# Fitting a nanobody to a bacterial Nudix hydrolase domain

How does a binder grip a surface where hydrophobic side chains lie among charged ones? Covering the first is usually rewarding, but stripping water from the second is costly unless they find new partners. A site on a bacterial Nudix hydrolase domain-containing protein poses this problem to a 123-residue nanobody.

Target sequence: MDCSFNTAEGRFNFRVGAIILHNDMLLMVRNSRDPYYYSVGGRVKMNESIEAAVIREVFEETRIVYEIDRLAFIHENFFTLHTNGQRYHELSFFFYMKPSNRTNFVGGSFTQDGIEESLEWLPLSDLVNLKVYPQFFASELLKPVAEIKHFVTFE

Starting nanobody: QLQLQESGPGLVKPSETLSLTCTVSGGSIIDRNYIWSWIRQPPGKGLEWIGHIFGTDMTDYNPSLENRVTISVDTSKNQFSLKLSSVTAADTAVYYCARRSVGYGSPDEFLYRGQGTLVTVSS

Predicted structure:
């Protein structure tokens, strides 16, 4: 059961995201319906640590158990979906993952049956020209710092 | 105190399956704070990661071995196991099981490692 829920004041989403890099390429997800890229990740389950959640979510998308390098970003995003007026309060934790010893796992070959999502390696330099979420990846991943950064956005 | 102990036959014939078990005491194999690994060291060579398991069924393997390796968990015995099929003399090595934290910044990577067990592949 997800640790995400509706209230009279809006929906709370508790999420994790993974930053997976290979040769200055970032692994991102695109589904067949939406013209944008989002981080590998998903919602945290009740009684699940954010570290366990990001490893599980990465496995679900890549079938590889990646190990965590470090927590990089904490993101609070407040937005309203234009399609239905639903207000969102979203809390996300983003982790750099250690490189995997496996080198041949992406290029469309890891797309799971019954899920119309694809994993794509995107050059970090191209992110500014693409519609990516979170938006700050385009700038922040080009100049990484050791400290955890906290972002608050209103959309 | 956490202890990891490898067990299994020390001698395996070529083309057969190498089978090892790691018995965990002082900790729980189902604890999702940890990733459970097999590594080996062939004579005169460095350490080679074989694979690991997370959450009892989420496995990842060294690509050079993945067609021959299976890692599994027995929750009732608090154990995880390695099977390596179709062995050759190149698979002769000291085999270790290990525990790694999912948390970052730990200074004890591979600190929680078994003593190792020599497996010789010989006809």
């Amino acid at each position: 059961m997800d640790c995400s829920f509706n209230t009279a004041e809006g929906r709370f989403n508790f999420r994790v995201g993974a930053i997976i890099l290979h040769n200055d390429m970032l692994l991102m997800v695109r589904n067949s319906r939406d013209p944008y890229y989002y981080s590998v990740g998903g919602r945290v389950k009740m009684n699940e640590s954010i570290e366990a959640a990001v490893i599980r979510e990465v496995f679900e998308e890549t079938r590889i158990v990646y190990e965590i390098d470090r927590l990089a970003f904490i993101h609070e995003n407040f937005f309203t979906l234009h399609t239905n007026g639903q207000r969102y309060h979203e809390l996300s934790f983003f982790f750099y993952m250690k490189p995997s010893n496996r080198t041949n796992f992406v290029g469309g070959s890891f797309t799971q049956d019954g899920i119309e999502e694809s994993l794509e390696w995107l050059p970090l330099s191209d992110l500014v020209n693409l519609k990516v979420y979170p938006q700050f990846f385009a700038s922040e991943l080009l100049k990484p710092v050791a400290e955890i950064k906290h972002f608050v956005t209103f959309e | 105190q956490l202890q990891l102990q490898e067990s299994g036959p020390g001698l395996v014939k070529p083309s057969e399956t190498l089978s090892l078990t790691c018995t965990v005491s002082g900790g729980s194999i189902i604890d999702r704070n940890y990733i459970w690994s097999w590594i080996r060291q062939p004579p005169g060579k460095g350490l080679e990661w074989i694979g690991h398991i997370f959450g009892t069924d989420m496995t990842d393997y060294n690509p050079s071995l993945e067609n021959r390796v299976t890692i599994s968990v027995d929750t009732s015995k608090n154990q995880f196991s390695l099977k390596l099929s179709s062995v050759t003399a190149a698979d002769t090595a000291v085999y270790y099981c290990a525990r790694r934290s999912v948390g970052y910044g730990s200074p004890d990577e591979f600190l929680y490692r078994g003593q190792g067990t020599l497996v010789t592949v010989s006809s």

All structures and outcomes here are computed predictions, untested by experiment. Numbering is sequential along each chain and follows no antibody scheme. Every change is made to the binder, and each mutant is built on and compared with the incumbent, the best design so far.

## Phenylalanine 54 to tyrosine

Problem. What consequence does phenylalanine 54 to tyrosine, in CDR2, have for binding?

Solution. Predicted binding weakens. The ring gains a hydroxyl, but neither the start nor the mutant is placed reliably on the target, so contacts cannot explain the loss.

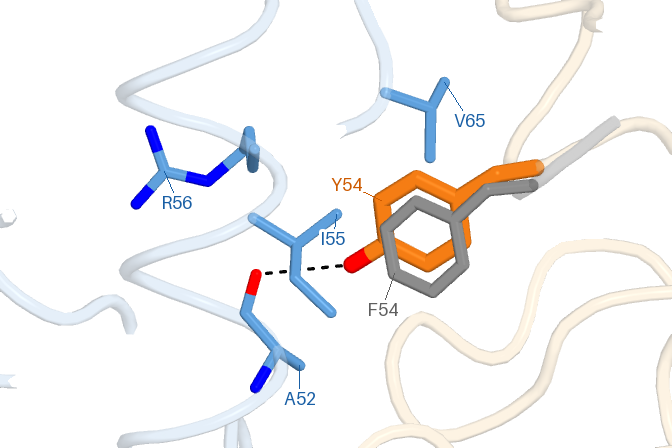
Phenylalanine 54 to tyrosine, with the old side chain gray, the new one orange, and target Ala52, Ile55, Arg56 and Val65 blue. Here and below, any dashes link polar atoms that lie close in one sampled model; the description keeps to bonds found in a majority of the models.

## Arginine 100 to aspartate

Problem. Is arginine 100 to aspartate, in CDR3, likely to make the binder stickier?

Solution. No, it is predicted to be less sticky. The charge reverses, but the docking stays too uncertain to identify a partner.

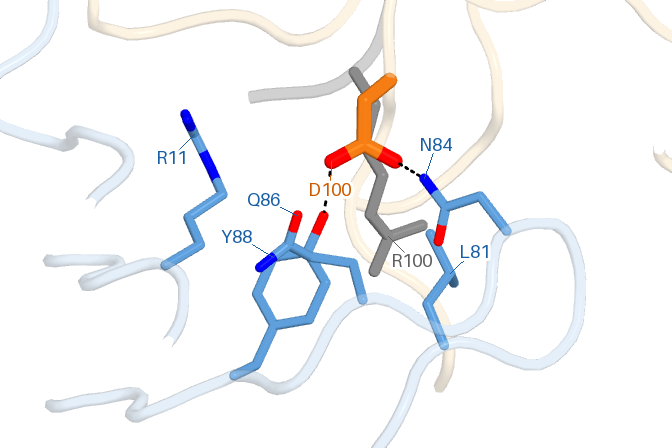
Arginine 100 to aspartate, with the old binder overlaid on the new pose, near target Arg11, Leu81, Asn84, Gln86 and Tyr88.

## Arginine 100 to leucine

Problem. What's the likely effect of arginine 100 to leucine?

Solution. A loss in binding is predicted. A hydrophobic side chain replaces the charge, and the binder still finds no definite seat.

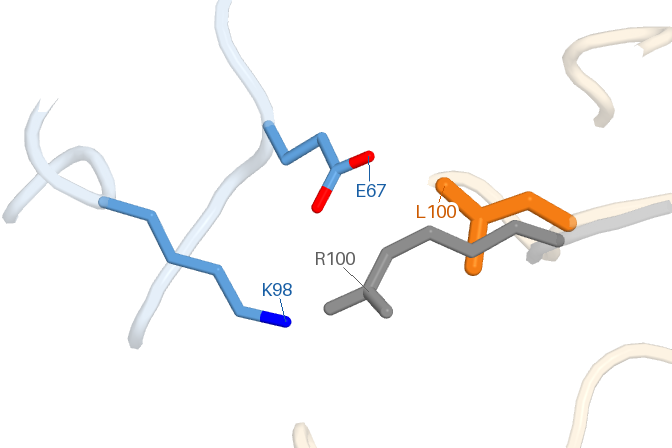
Arginine 100 to leucine, with target Glu67 and Lys98.

## Phenylalanine 54 to threonine

Problem. How does phenylalanine 54 to threonine fare against the incumbent?

Solution. It fares worse in the prediction. A small polar group replaces the ring, with no trustworthy interface to interpret.

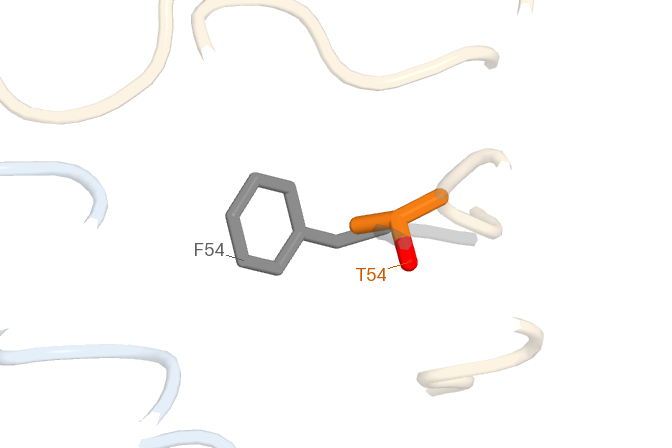
Phenylalanine 54 to threonine, with the old binder overlaid on the new pose and no target residue near enough to draw.

## Methionine 58 to isoleucine, tyrosine 104 to leucine

Problem. What do methionine 58 to isoleucine in CDR2 and tyrosine 104 to leucine in CDR3 together do to binding?

Solution. Modelled binding becomes weaker. The placement remains doubtful, and neither change can be blamed separately.

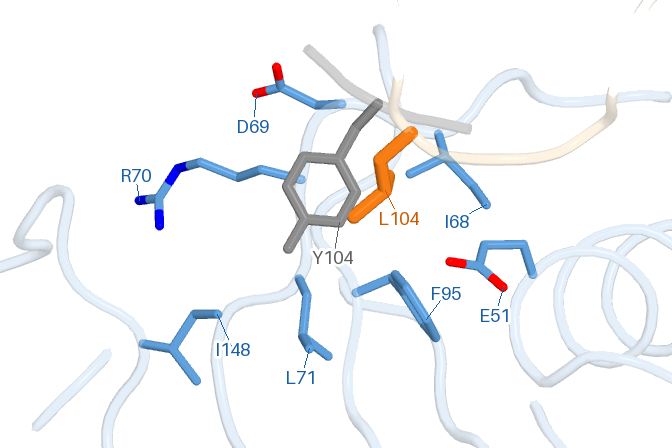
Tyrosine 104 to leucine, with target Glu51, Ile68, Arg70, Leu71 and Phe95.

## Methionine 58 to asparagine, tyrosine 61 to aspartate

Problem. Are methionine 58 to asparagine and tyrosine 61 to aspartate likely to make a stickier binder?

Solution. No, the pair is expected to be less sticky. CDR2 becomes more polar, but no dependable complex emerges to explain the result. The start remains the incumbent.

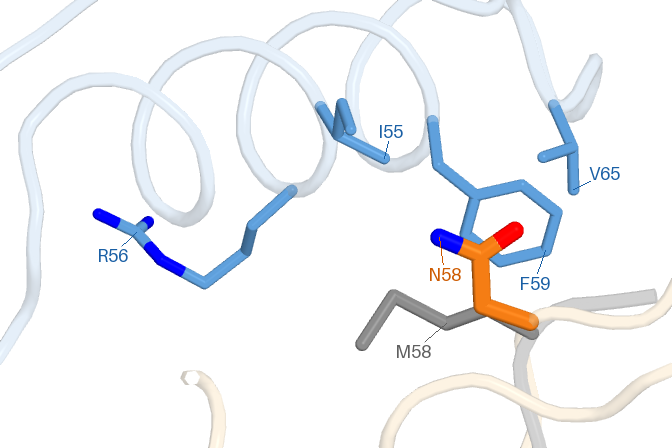
Methionine 58 to asparagine, with target Ile55, Arg56, Phe59 and Val65.

## Glycine 103 to leucine

Problem. What's the likely effect of glycine 103 to leucine, in CDR3?

Solution. A large gain in binding is predicted, and this mutant becomes the incumbent. The binder now docks convincingly, with Leu103 against target Glu51. Although glutamate has a charged tip, its carbon stem can support a hydrophobic neighbour. Replacing flexible glycine may also steady the loop.

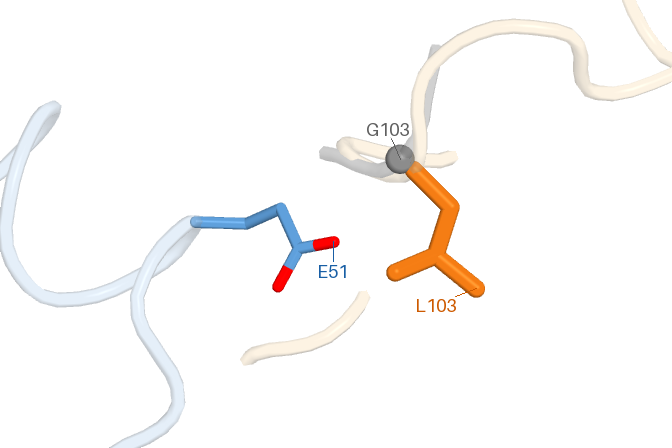
Glycine 103 to leucine, with target Glu51.

## Tyrosine 104 to leucine

Problem. How does tyrosine 104 to leucine fare as a single change?

Solution. It fares better in the prediction and is carried forward. Like tyrosine, leucine nestles against target Ile68, Arg70, Leu71 and Phe95, but it adds a backbone hydrogen bond to Glu51. Binder Asn33 gains a hydrogen bond to target Ser49, and binder Phe54 meets target Arg56, while binder Asp60 loses its bond to the target's Val65 backbone. The smaller side chain may let the loops settle more closely.

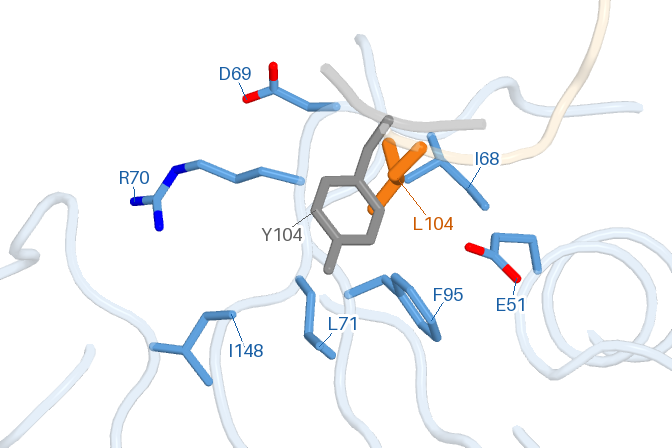
Tyrosine 104 to leucine, among target Glu51, Ile68, Arg70, Leu71 and Phe95.

## Asparagine 33 to arginine

Problem. What consequence does asparagine 33 to arginine, in CDR1, have for binding?

Solution. Predicted binding weakens, so asparagine stays. Arginine gives up the hydrogen bond to target Ser49 and finds no lasting partner. Binder Phe54 also leaves target Arg56, and binder Leu104 loses its bond to target Glu51, suggesting that the long side chain disturbs the wider fit.

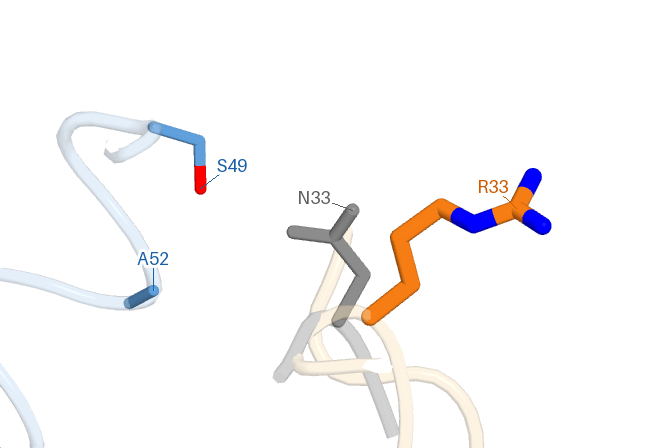
Asparagine 33 to arginine, with target Ser49 and Ala52.

## Methionine 58 to leucine

Problem. Is methionine 58 to leucine likely to make the binder stickier?

Solution. No, it is predicted to be far less sticky, and the incumbent stands. Methionine lies against target Arg56 and Phe59, whereas leucine keeps only Phe59. Target Arg56 also parts from binder Phe54, and its separation from the like-charged binder Arg32 does not compensate. Methionine's flexible, unbranched chain probably offers a reach that leucine lacks.

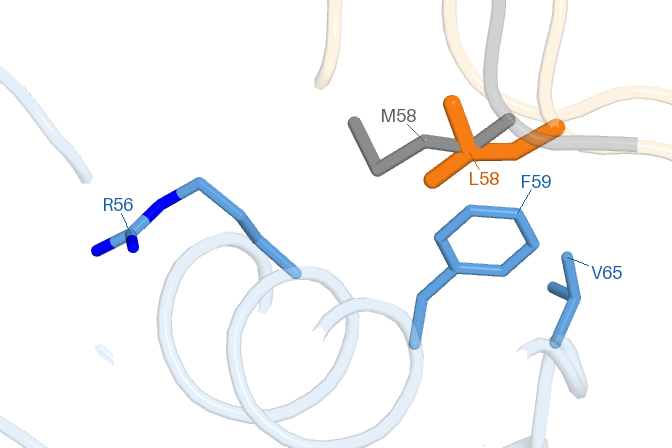
Methionine 58 to leucine, with target Arg56, Phe59 and Val65.

## Threonine 59 to isoleucine

Problem. What's the likely effect of threonine 59 to isoleucine, in CDR2?

Solution. No real change in binding is expected, so threonine stays. It only grazes target Phe59, Arg63 and Val65, and isoleucine merely brushes Phe59, which suggests a peripheral position. Binder Asp60 regains its bond to the target's Val65 backbone without evident benefit.

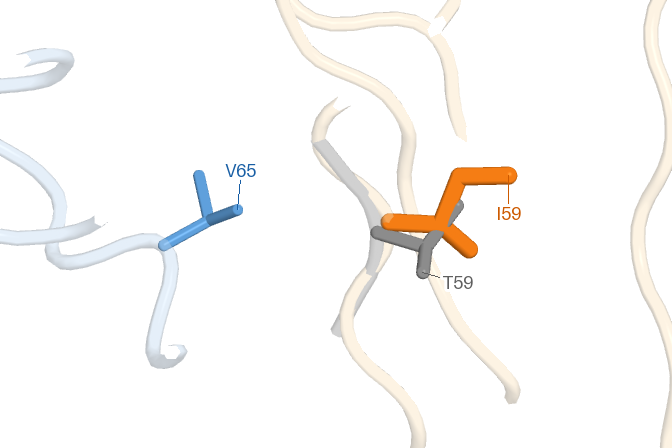
Threonine 59 to isoleucine, with target Val65.

## Arginine 100 to lysine, glutamate 109 to arginine

Problem. How does the CDR3 mutant combining arginine 100 to lysine and glutamate 109 to arginine fare?

Solution. It is predicted to fare better, and both changes enter the incumbent. Lysine keeps arginine's salt bridge to target Glu67 and stays close to the like-charged Lys98. Binder Glu109 has no steady partner, while Arg109 lightly touches target Asp69. Binder Ile35 loses its packing against target Glu67. A more positive loop may suit these acidic residues, but neither change can take the credit alone.

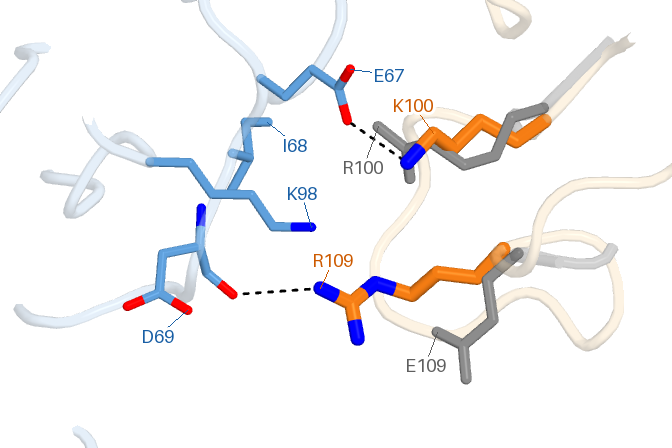
Arginine 100 to lysine and glutamate 109 to arginine, with target Glu67, Ile68, Asp69 and Lys98.

## Histidine 52 to isoleucine

Problem. What consequence does histidine 52 to isoleucine, in CDR2, have for binding?

Solution. Essentially none is predicted, and histidine stays. It rests against target Val65 and Glu67 and hydrogen-bonds to the Val65 backbone, whereas isoleucine keeps only the Val65 packing. In possible compensation, binder Asp60 bonds to that backbone and binder Arg32 separates from target Arg56.

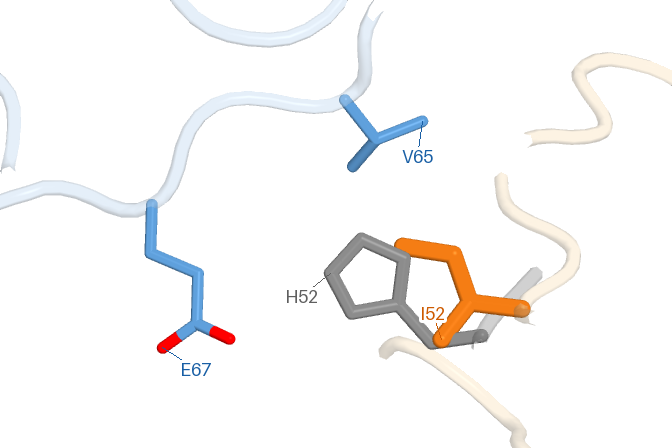
Histidine 52 to isoleucine, with target Val65 and Glu67.

## Tyrosine 61 to threonine

Problem. Is tyrosine 61 to threonine, in CDR2, likely to make the binder stickier?

Solution. No, computed binding is about unchanged, and tyrosine stays. Where tyrosine skims target Arg102, threonine hydrogen-bonds to it through both backbone and side chain. These bonds may only repay the cost of displacing water.

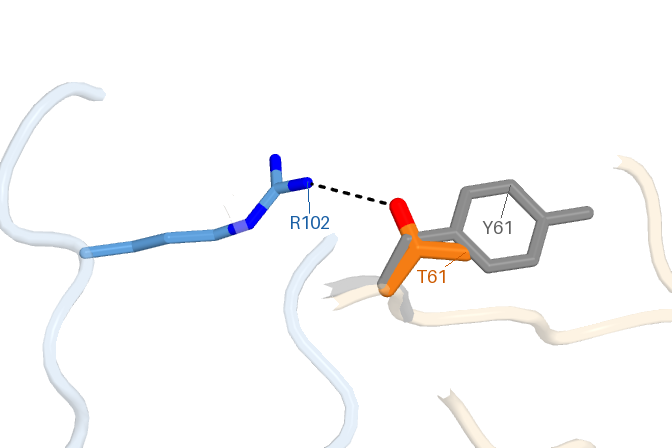
Tyrosine 61 to threonine, with target Arg102.

## Leucine 103 to threonine

Problem. What's the likely effect of leucine 103 to threonine?

Solution. A large loss in binding is predicted, so leucine stays. Threonine hardly reaches target Glu51, and neighbouring binder Val102 loses its hold on that residue too. Together with the glycine comparison, this suggests that the position needs hydrophobic bulk.

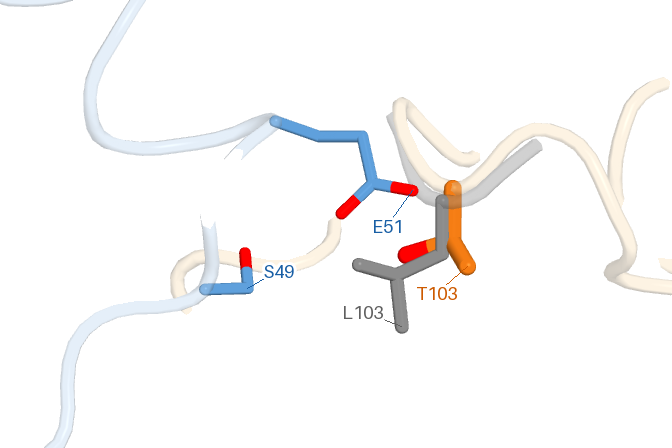
Leucine 103 to threonine, with target Ser49 and Glu51.

## Methionine 58 to isoleucine, valine 102 to isoleucine

Problem. How does methionine 58 to isoleucine fare when paired with valine 102 to isoleucine, in CDR3?

Solution. The pair fares far worse in the prediction and is dropped. Ile102 keeps valine's contacts with target Glu51 and Ile55 and adds Ala52, but Ile58 loses target Arg56, retaining only Phe59. Binder His52 loses its packing against target Glu67 and its bond to the Val65 backbone, which binder Asp60 now engages. The loss echoes leucine at position 58, though crowding at 102 could also contribute.

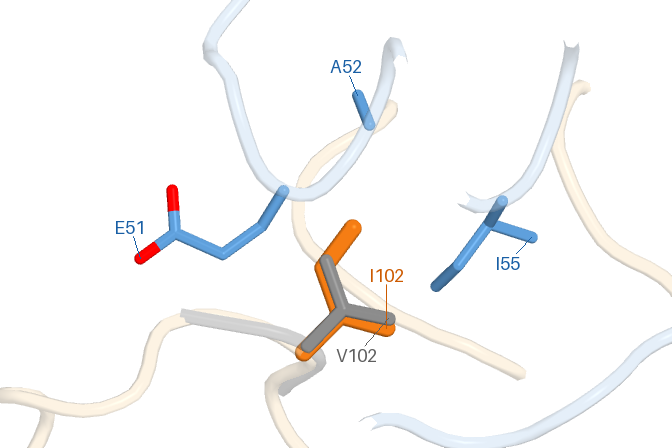
Valine 102 to isoleucine, with target Glu51, Ala52 and Ile55.

## The final incumbent

The best of the series ranks far above the start and has a confidently predicted interface. It carries arginine 100 to lysine, glycine 103 to leucine, tyrosine 104 to leucine and glutamate 109 to arginine.

Final sequence: QLQLQESGPGLVKPSETLSLTCTVSGGSIIDRNYIWSWIRQPPGKGLEWIGHIFGTDMTDYNPSLENRVTISVDTSKNQFSLKLSSVTAADTAVYYCARKSVLLGSPDRFLYRGQGTLVTVSS

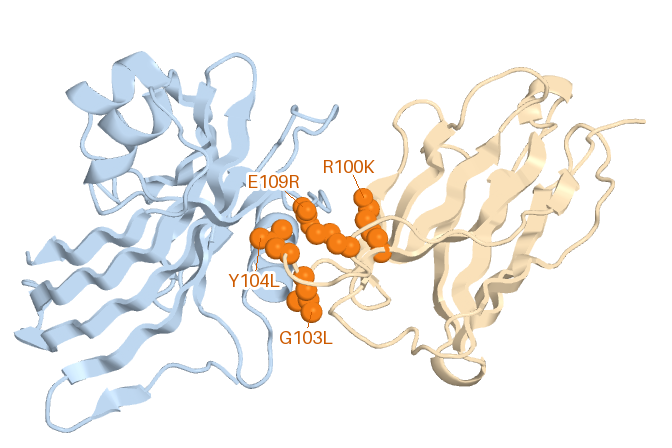
The whole final complex, with the target pale blue, the binder pale orange and side chains that differ from the start as orange spheres.

## What this target wants from a binder

The predictions favor an aliphatic stretch in CDR3: Val102 against target Glu51 and Ile55, Leu103 against Glu51, and Leu104 against Ile68, Arg70, Leu71 and Phe95. In CDR2, they favor unbranched Met58 beside aromatic Phe54, together covering the target helix around Arg56.

Around this core, the preferred design has short, polar Asn33 at target Ser49, positive Lys100 at target Glu67, and acidic Asp60 in a salt bridge with target Arg102. Binder Asp60 is never varied, and Lys100 and Arg109 are supported only as a pair. Binder positions 52, 59 and 61 tolerate the changes tried.

The predictions argue against glycine or threonine at 103, arginine at 33 and branched replacements at 58. Extra hydrogen bonds alone do not ensure stronger predicted binding.